User: The target is a molecular chaperone from Enterobacterales.

Target sequence: MNIKTVNIKAWIMGLLGLWAIMALPAHAGLMLGQTRLVYHQSDKVQSISLQNSGDGAYLIQAAVTSWDDTKTRSSAFTVLPPLFRIEGNSANVMRVIRTGGDFPADRESLFRLRINAIPAGVVPRESDGQQDKVDASLSISLGMNIKFIYRPDNLPMTPKQAYSRLTFTRTSNAVVVVNPTPYYQTFSWLNLAGESINLNKAPSMLAPFGQVTYSLTGLAGKAADKVTWAMMTDFGGESKPQNGVLQSH

Starting minibinder sequence: MKKTITIVIELDEGKVKASHSYNDEPPQVYDQDFPGFGDNLAKTINKKFSKKEKKKLIKQIKKHFPEPSKKNKIAQKFYKQIKKAIKLLEKG

All structures and binding effects discussed here are computed predictions, not measurements.

Does Leu57→Gln + Lys63→Glu weaken predicted binding? In the binder's second helix, Leu57 touches target Ala136 and Ser137, while Lys63 has no lasting contact.

Advisor: No, predicted binding looks unaffected. Gln57 hydrogen-bonds to the backbone of target Ser137, perhaps offsetting the lost packing, and Glu63 stays free. The starting design remains the template, meaning the best design so far, on which each step builds.

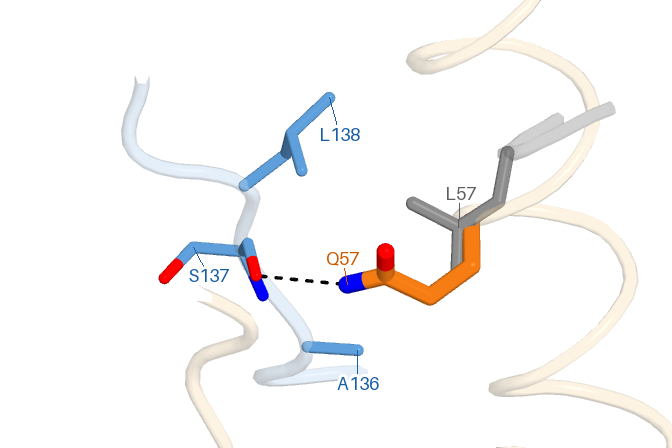
Leu57→Gln beside target Ala136, Ser137 and Leu138, with the old side chain gray, the new one orange and target residues blue. In every panel, a dashed line is a polar contact in that particular model; the text follows the consensus of the predictions, so the two can differ.

User: Evaluate Lys3→Glu + Val8→Ile + Glu10→Asp against the template. In the binder's first strand, Lys3 pairs backbones with target Asp135 and Ser137, Val8 grazes Ser141, and Glu10 touches Gly143 and hydrogen-bonds to Asn145.

Advisor: It is predicted to underperform by a wide margin and is dropped. No reliable bound arrangement emerges, so contacts cannot explain the loss or single out a mutation.

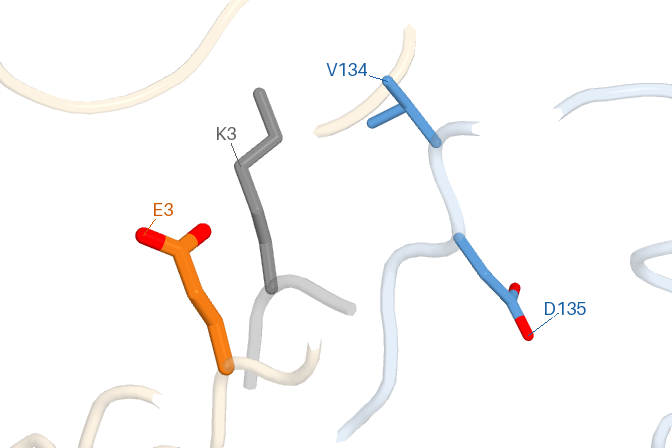
Lys3→Glu overlaid on the template's pose, near target Val134 and Asp135.

User: Would Phe65→Met + Ala75→Met be predicted to bind less well? Binder loop residue Phe65 rests against target Pro25 and Ile140, and Ala75, in the third helix, against target Leu24.

Advisor: No, it is expected to bind about as well, so the template stands. The binder shifts, with Met65 retaining target Ile140 and Met75 skimming His27. New packing between binder Ile61 and target Leu138 may compensate.

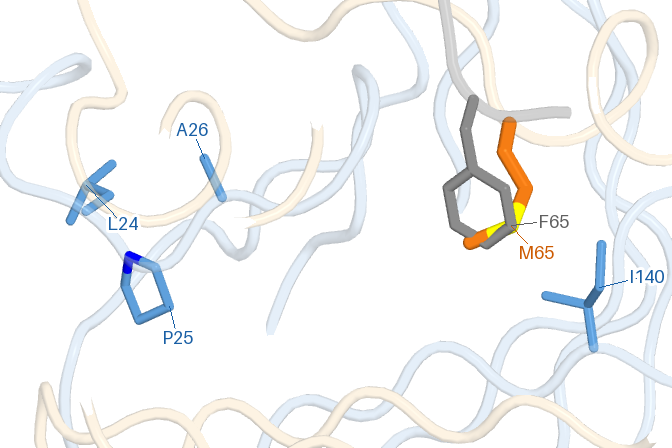
Phe65→Met near target Pro25 and Ile140.

User: Is Lys15→Gln + His64→Val modelled as worse at binding? Lys15, in the second strand, touches target Asn200, and His64, in the second helix, touches target Ile140.

Advisor: No, it is modelled as equivalent and is not kept. Gln15 hydrogen-bonds to the backbone of target Asn200, while Val64 meets target Val122 and Ile140. Both keep their old partners, which may explain the tie.

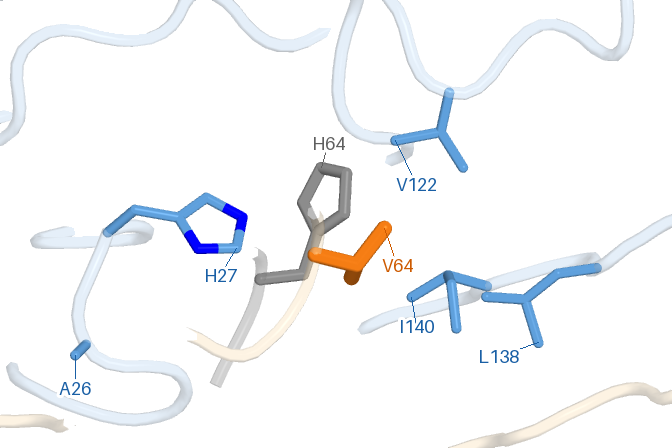
His64→Val near target Val122 and Ile140.

User: Does Leu11→Gln + Glu13→Asp + Ile61→Leu weaken computed binding? First-strand Leu11 pairs backbones with target Gly143 and Asn145. Loop residue Glu13 touches target Trp67 and forms a salt bridge with Lys147, and second-helix Ile61 grazes target Leu138.

Advisor: No, it strengthens predicted binding and becomes the template. Gln11 preserves the pairing, Asp13 keeps the salt bridge and adds a backbone hydrogen bond to target Asn145, and Leu61 settles against target Leu138. Longer pairing and closer hydrophobic packing could both help, though neither is isolated.

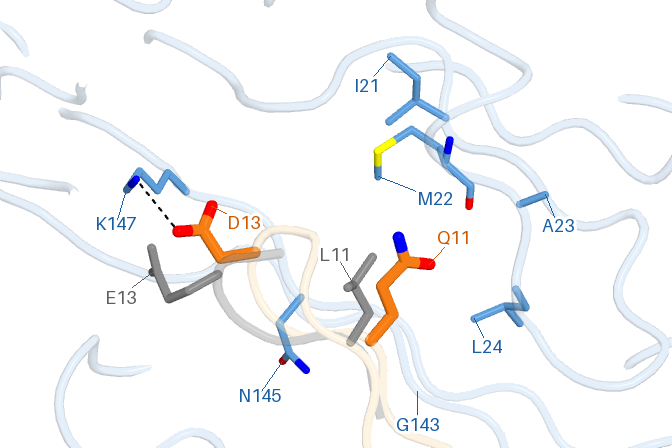
Leu11→Gln and Glu13→Asp near target Gly143, Asn145 and Lys147.

User: Evaluate Gln11→Phe + Phe49→Ile + Ile74→Val. Gln11 pairs with target Gly143 and Asn145, loop residue Phe49 touches target Ala136, and third-helix Ile74 touches target Pro25.

Advisor: It probably matches the template in predicted binding and is set aside. Phe11 adds packing against target Leu24 and Met144, Ile49 retains Ala136, and the shorter Val74 loses contact. These changes may cancel.

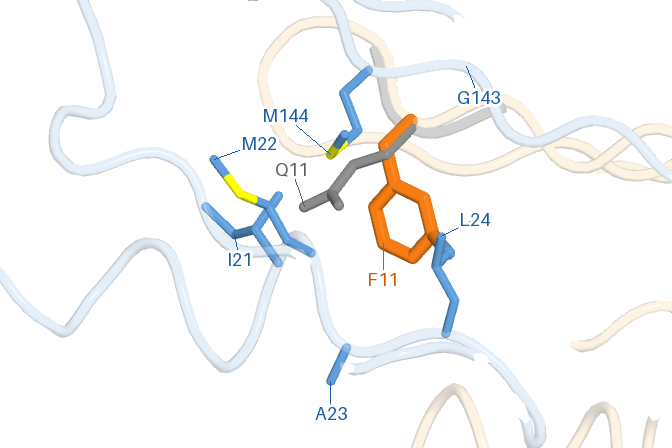
Gln11→Phe near target Leu24 and Met144.

User: Would Val8→Met + Lys56→Met be expected to bind less well? Val8 skims target Ser141, while second-helix Lys56 touches target Ala136 and hydrogen-bonds to its backbone.

Advisor: No, computed binding is about the same, leaving the template unchanged. Met8 lies against target Ser141, and Met56 still touches Ala136 without the hydrogen bond, suggesting that bond is dispensable.

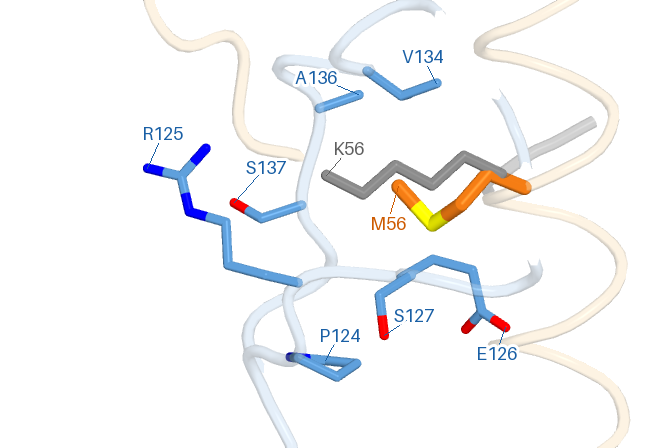
Lys56→Met near target Ala136 and Ser137.

User: Is Lys3→His + Ile9→Phe + Lys63→Tyr predicted to be worse? Lys3 and Ile9 pair with the target strand, Ile9 also touches target Pro25, Ala26 and Leu142, and Lys63 grazes target Val122.

Advisor: No, it is predicted to be equivalent, so the template stays. Phe9 now leans on target His27, and Tyr63 finds no stable partner. His3 and Phe9 keep their backbone bonds, which may matter more than their side chains.

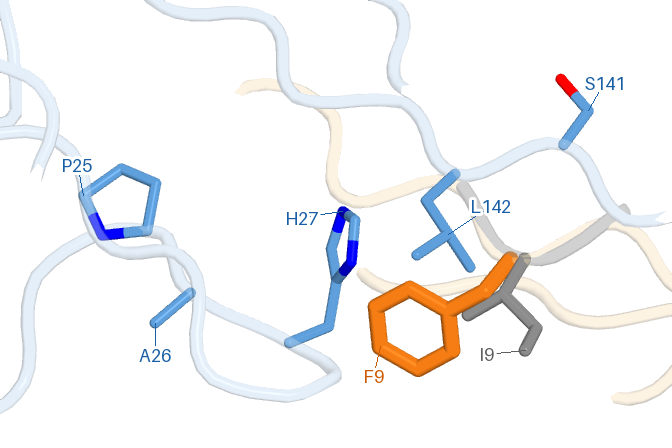
Ile9→Phe near target His27 and Leu142.

User: Does Val8→Glu + Gln11→Leu + Ile74→Ser weaken predicted binding? Val8 brushes target Ser141, Gln11 pairs with Gly143 and Asn145, and Ile74 touches Pro25.

Advisor: No, modelled binding looks unaffected, and nothing carries forward. Glu8 only brushes target Ser141, Leu11 stays paired and meets target His27, and Ser74 scarcely reaches His27. The preserved pairing probably accounts for this tolerance.

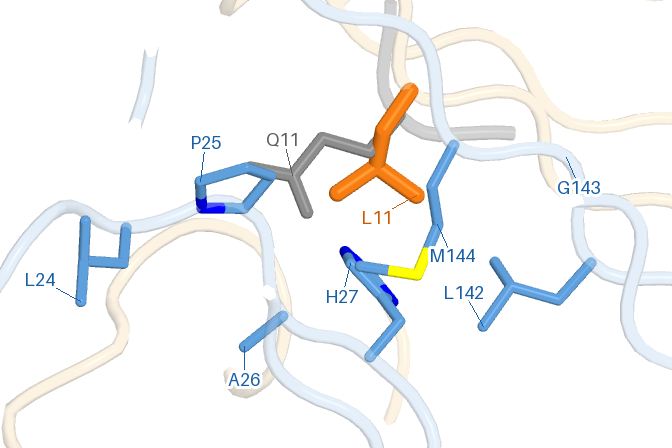
Gln11→Leu near target His27 and Gly143.

User: Evaluate Ile5→Tyr + Lys56→Gln + Ala75→Thr. First-strand Ile5 pairs with target Ser137 and Ser139 and touches Leu138. Lys56 contacts target Ala136, and Ala75 target Pro25.

Advisor: It is expected to match the template, which is retained. Tyr5 stays paired but loses target Leu138, while Gln56 and Thr75 hydrogen-bond to the target backbone at Ala136 and Ala26, respectively. New contacts with target His27 may balance the loss.

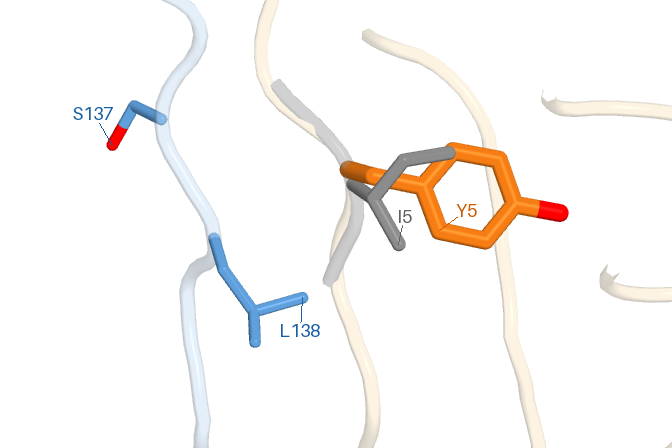
Ile5→Tyr near target Ser137 and Leu138, with the template overlaid on the new pose.

User: Would Ile7→Thr + Glu53→Tyr + Leu57→Glu be expected to bind less well? First-strand Ile7 touches target Leu138 and pairs with Ser139 and Ser141. In the second helix, Glu53 touches target Ala136 and Leu57 touches Ser137.

Advisor: Yes, it is predicted to bind far less well and is dropped. The binder shifts, Thr7 stays paired but loses target Leu138, Tyr53 retains Ala136, and Glu57 lies against Leu138. Removing hydrophobic cover from that leucine while bringing a charge beside it is a plausible cause, though the mutations are not separated.

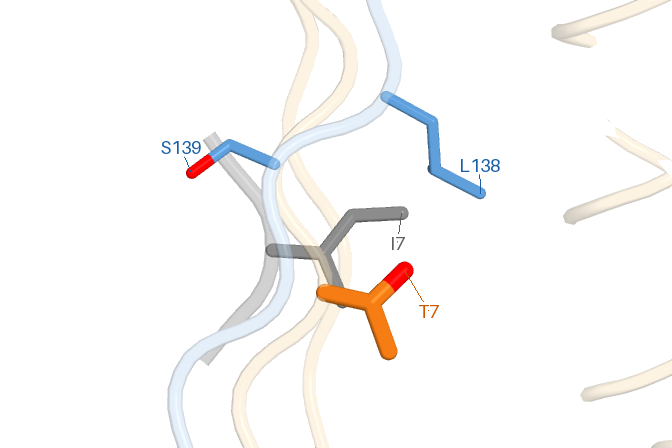
Ile7→Thr near target Leu138 and Ser139.

User: Is Pro35→Glu + His64→Tyr modelled as worse? Loop residue Pro35 has no lasting target contact, and His64 touches target Ile140.

Advisor: No, its predicted binding is better, making it the template. Tyr64 spans target Gly56, Tyr58, Pro119 and Ile140, and binder Gln11 and Val16 gain contacts with target His27. Glu35 stays free, so the larger ring filling this patch is the likelier explanation, although it is not tested alone.

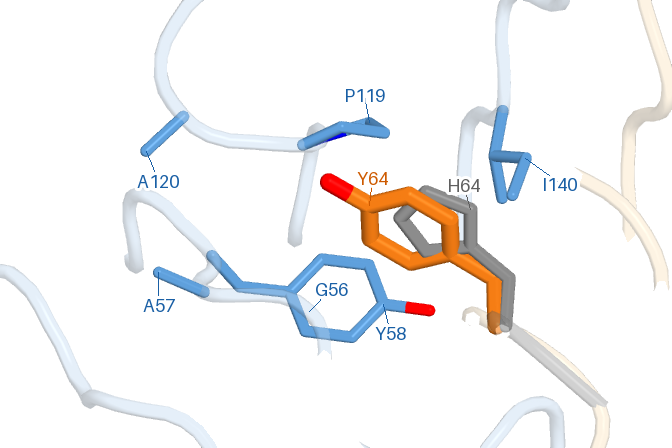
His64→Tyr near target Gly56, Tyr58, Pro119 and Ile140, with the earlier binder overlaid on the new pose.

User: Does Ile5→His + Phe65→Val weaken modelled binding? Ile5 pairs with the target strand and touches Leu138, while Phe65 rests on target Ala28 and Ile140.

Advisor: No, computed binding looks unaffected, and the template holds. His5 keeps both roles, whereas Val65 hardly reaches its partners. New hydrogen bonds from binder Lys63 and Tyr64 to the backbone of target Gly56 and Ala57 may compensate.

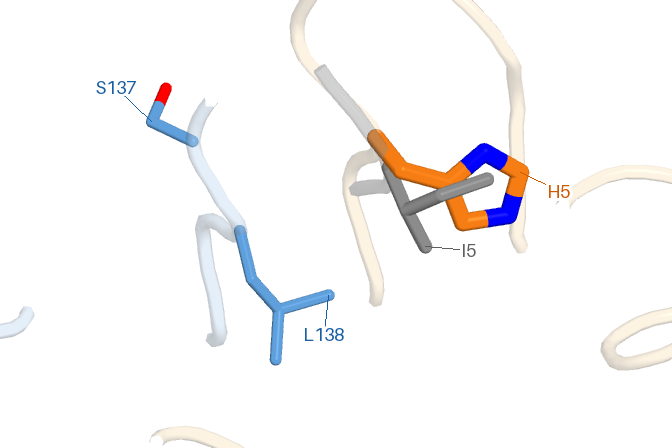
Ile5→His near target Ser137 and Leu138.

User: Evaluate Val8→Ile + Tyr64→Leu. Val8 touches target Ser141, and Tyr64 covers target Gly56, Tyr58, Pro119 and Ile140.

Advisor: It is predicted to underperform the template and is discarded. The binder shifts, Ile8 only grazes target Ser141, and Leu64 meets target Pro119, Leu138 and Ile140 but loses Gly56 and Tyr58. Losing the ring's reach probably hurts, but Val8→Ile also appears in an earlier losing step and may contribute.

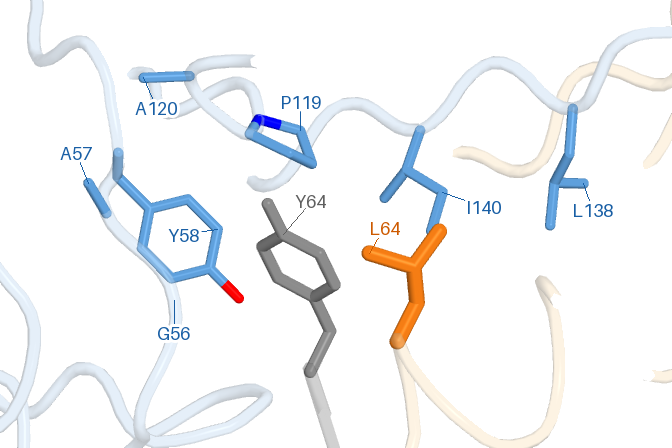
Tyr64→Leu near target Tyr58, Pro119 and Ile140.

User: Would Val16→Thr + Thr44→Val + Leu57→Phe be predicted to bind less well? Second-strand Val16 touches target His27, first-helix Thr44 has no stable contact, and Leu57 touches target Ser137 and Leu138.

Advisor: No, it is expected to bind better and becomes the template. Thr16 adds a hydrogen bond to target His27, Val44 stays free, and Phe57 covers target Ala136, Ser137 and Leu138. The new hydroxyl and the broader nonpolar surface may both contribute.

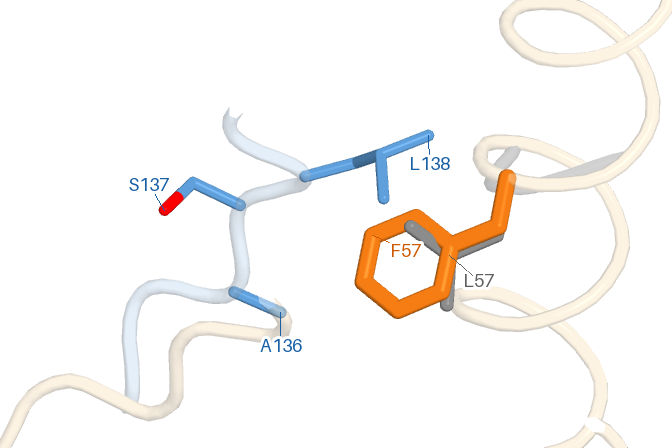
Leu57→Phe near target Ala136, Ser137 and Leu138.

User: Is Glu53→Gln + Leu61→Val + Lys63→Arg expected to be worse? Glu53 touches target Ala136 and Leu61 touches Leu138. Lys63 lies against target Asp55 and Gly56, with a backbone bond to Asp55.

Advisor: No, it is modelled as equivalent and is not adopted. Gln53 retains target Ala136, and Arg63 adds a backbone bond to target Gly56, possibly offsetting the looser packing of binder Val61 and Ile5 around target Leu138.

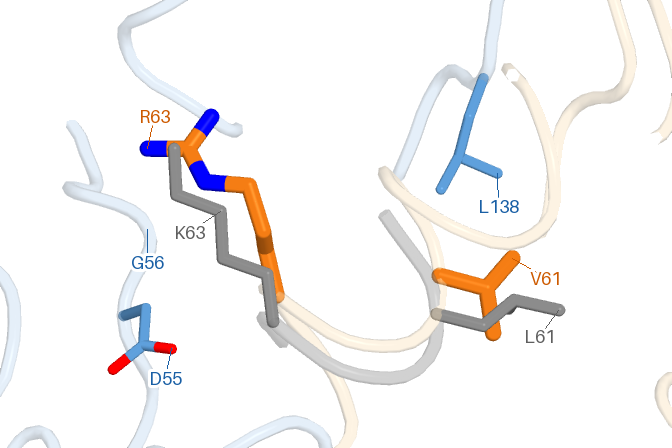
Lys63→Arg and Leu61→Val near target Asp55, Gly56 and Leu138.

User: Which design is best overall?

Advisor: The best carries Leu11→Gln + Glu13→Asp + Val16→Thr + Pro35→Glu + Thr44→Val + Leu57→Phe + Ile61→Leu + His64→Tyr. It is predicted to bind far better than the start, with a confidently modelled interface.

Its sequence: MKKTITIVIEQDDGKTKASHSYNDEPPQVYDQDFEGFGDNLAKVINKKFSKKEKKKFIKQLKKYFPEPSKKNKIAQKFYKQIKKAIKLLEKG

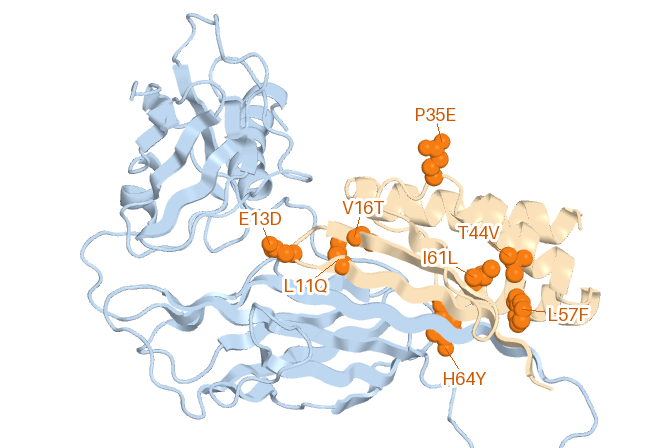
The whole final complex, with the target pale blue, the binder pale orange and the changed side chains as orange spheres.

User: What does this target want from a binder?

Advisor: The predictions favor a binder strand that pairs with the target backbone from Asp135 to Asn145. Binder positions 5, 9 and 11 accept varied side chains while that pairing holds. At the strand's end, acidic Glu10, Asp12 and Asp13 meet target Arg114, Arg112 and Lys147, respectively.

They also favor hydrophobic cover for target Leu138 from binder Ile7, Phe57 and Leu61, and a large aromatic residue at binder position 64 reaching target Tyr58, Pro119 and Ile140. A small hydroxyl side chain at binder position 16 may suit target His27.

The combinations to avoid are a small polar residue at binder position 7 with a charge at 57, leucine at 64 with isoleucine at 8, and Lys3→Glu + Val8→Ile + Glu10→Asp. Because every step combines mutations, the preference at any single position remains an inference.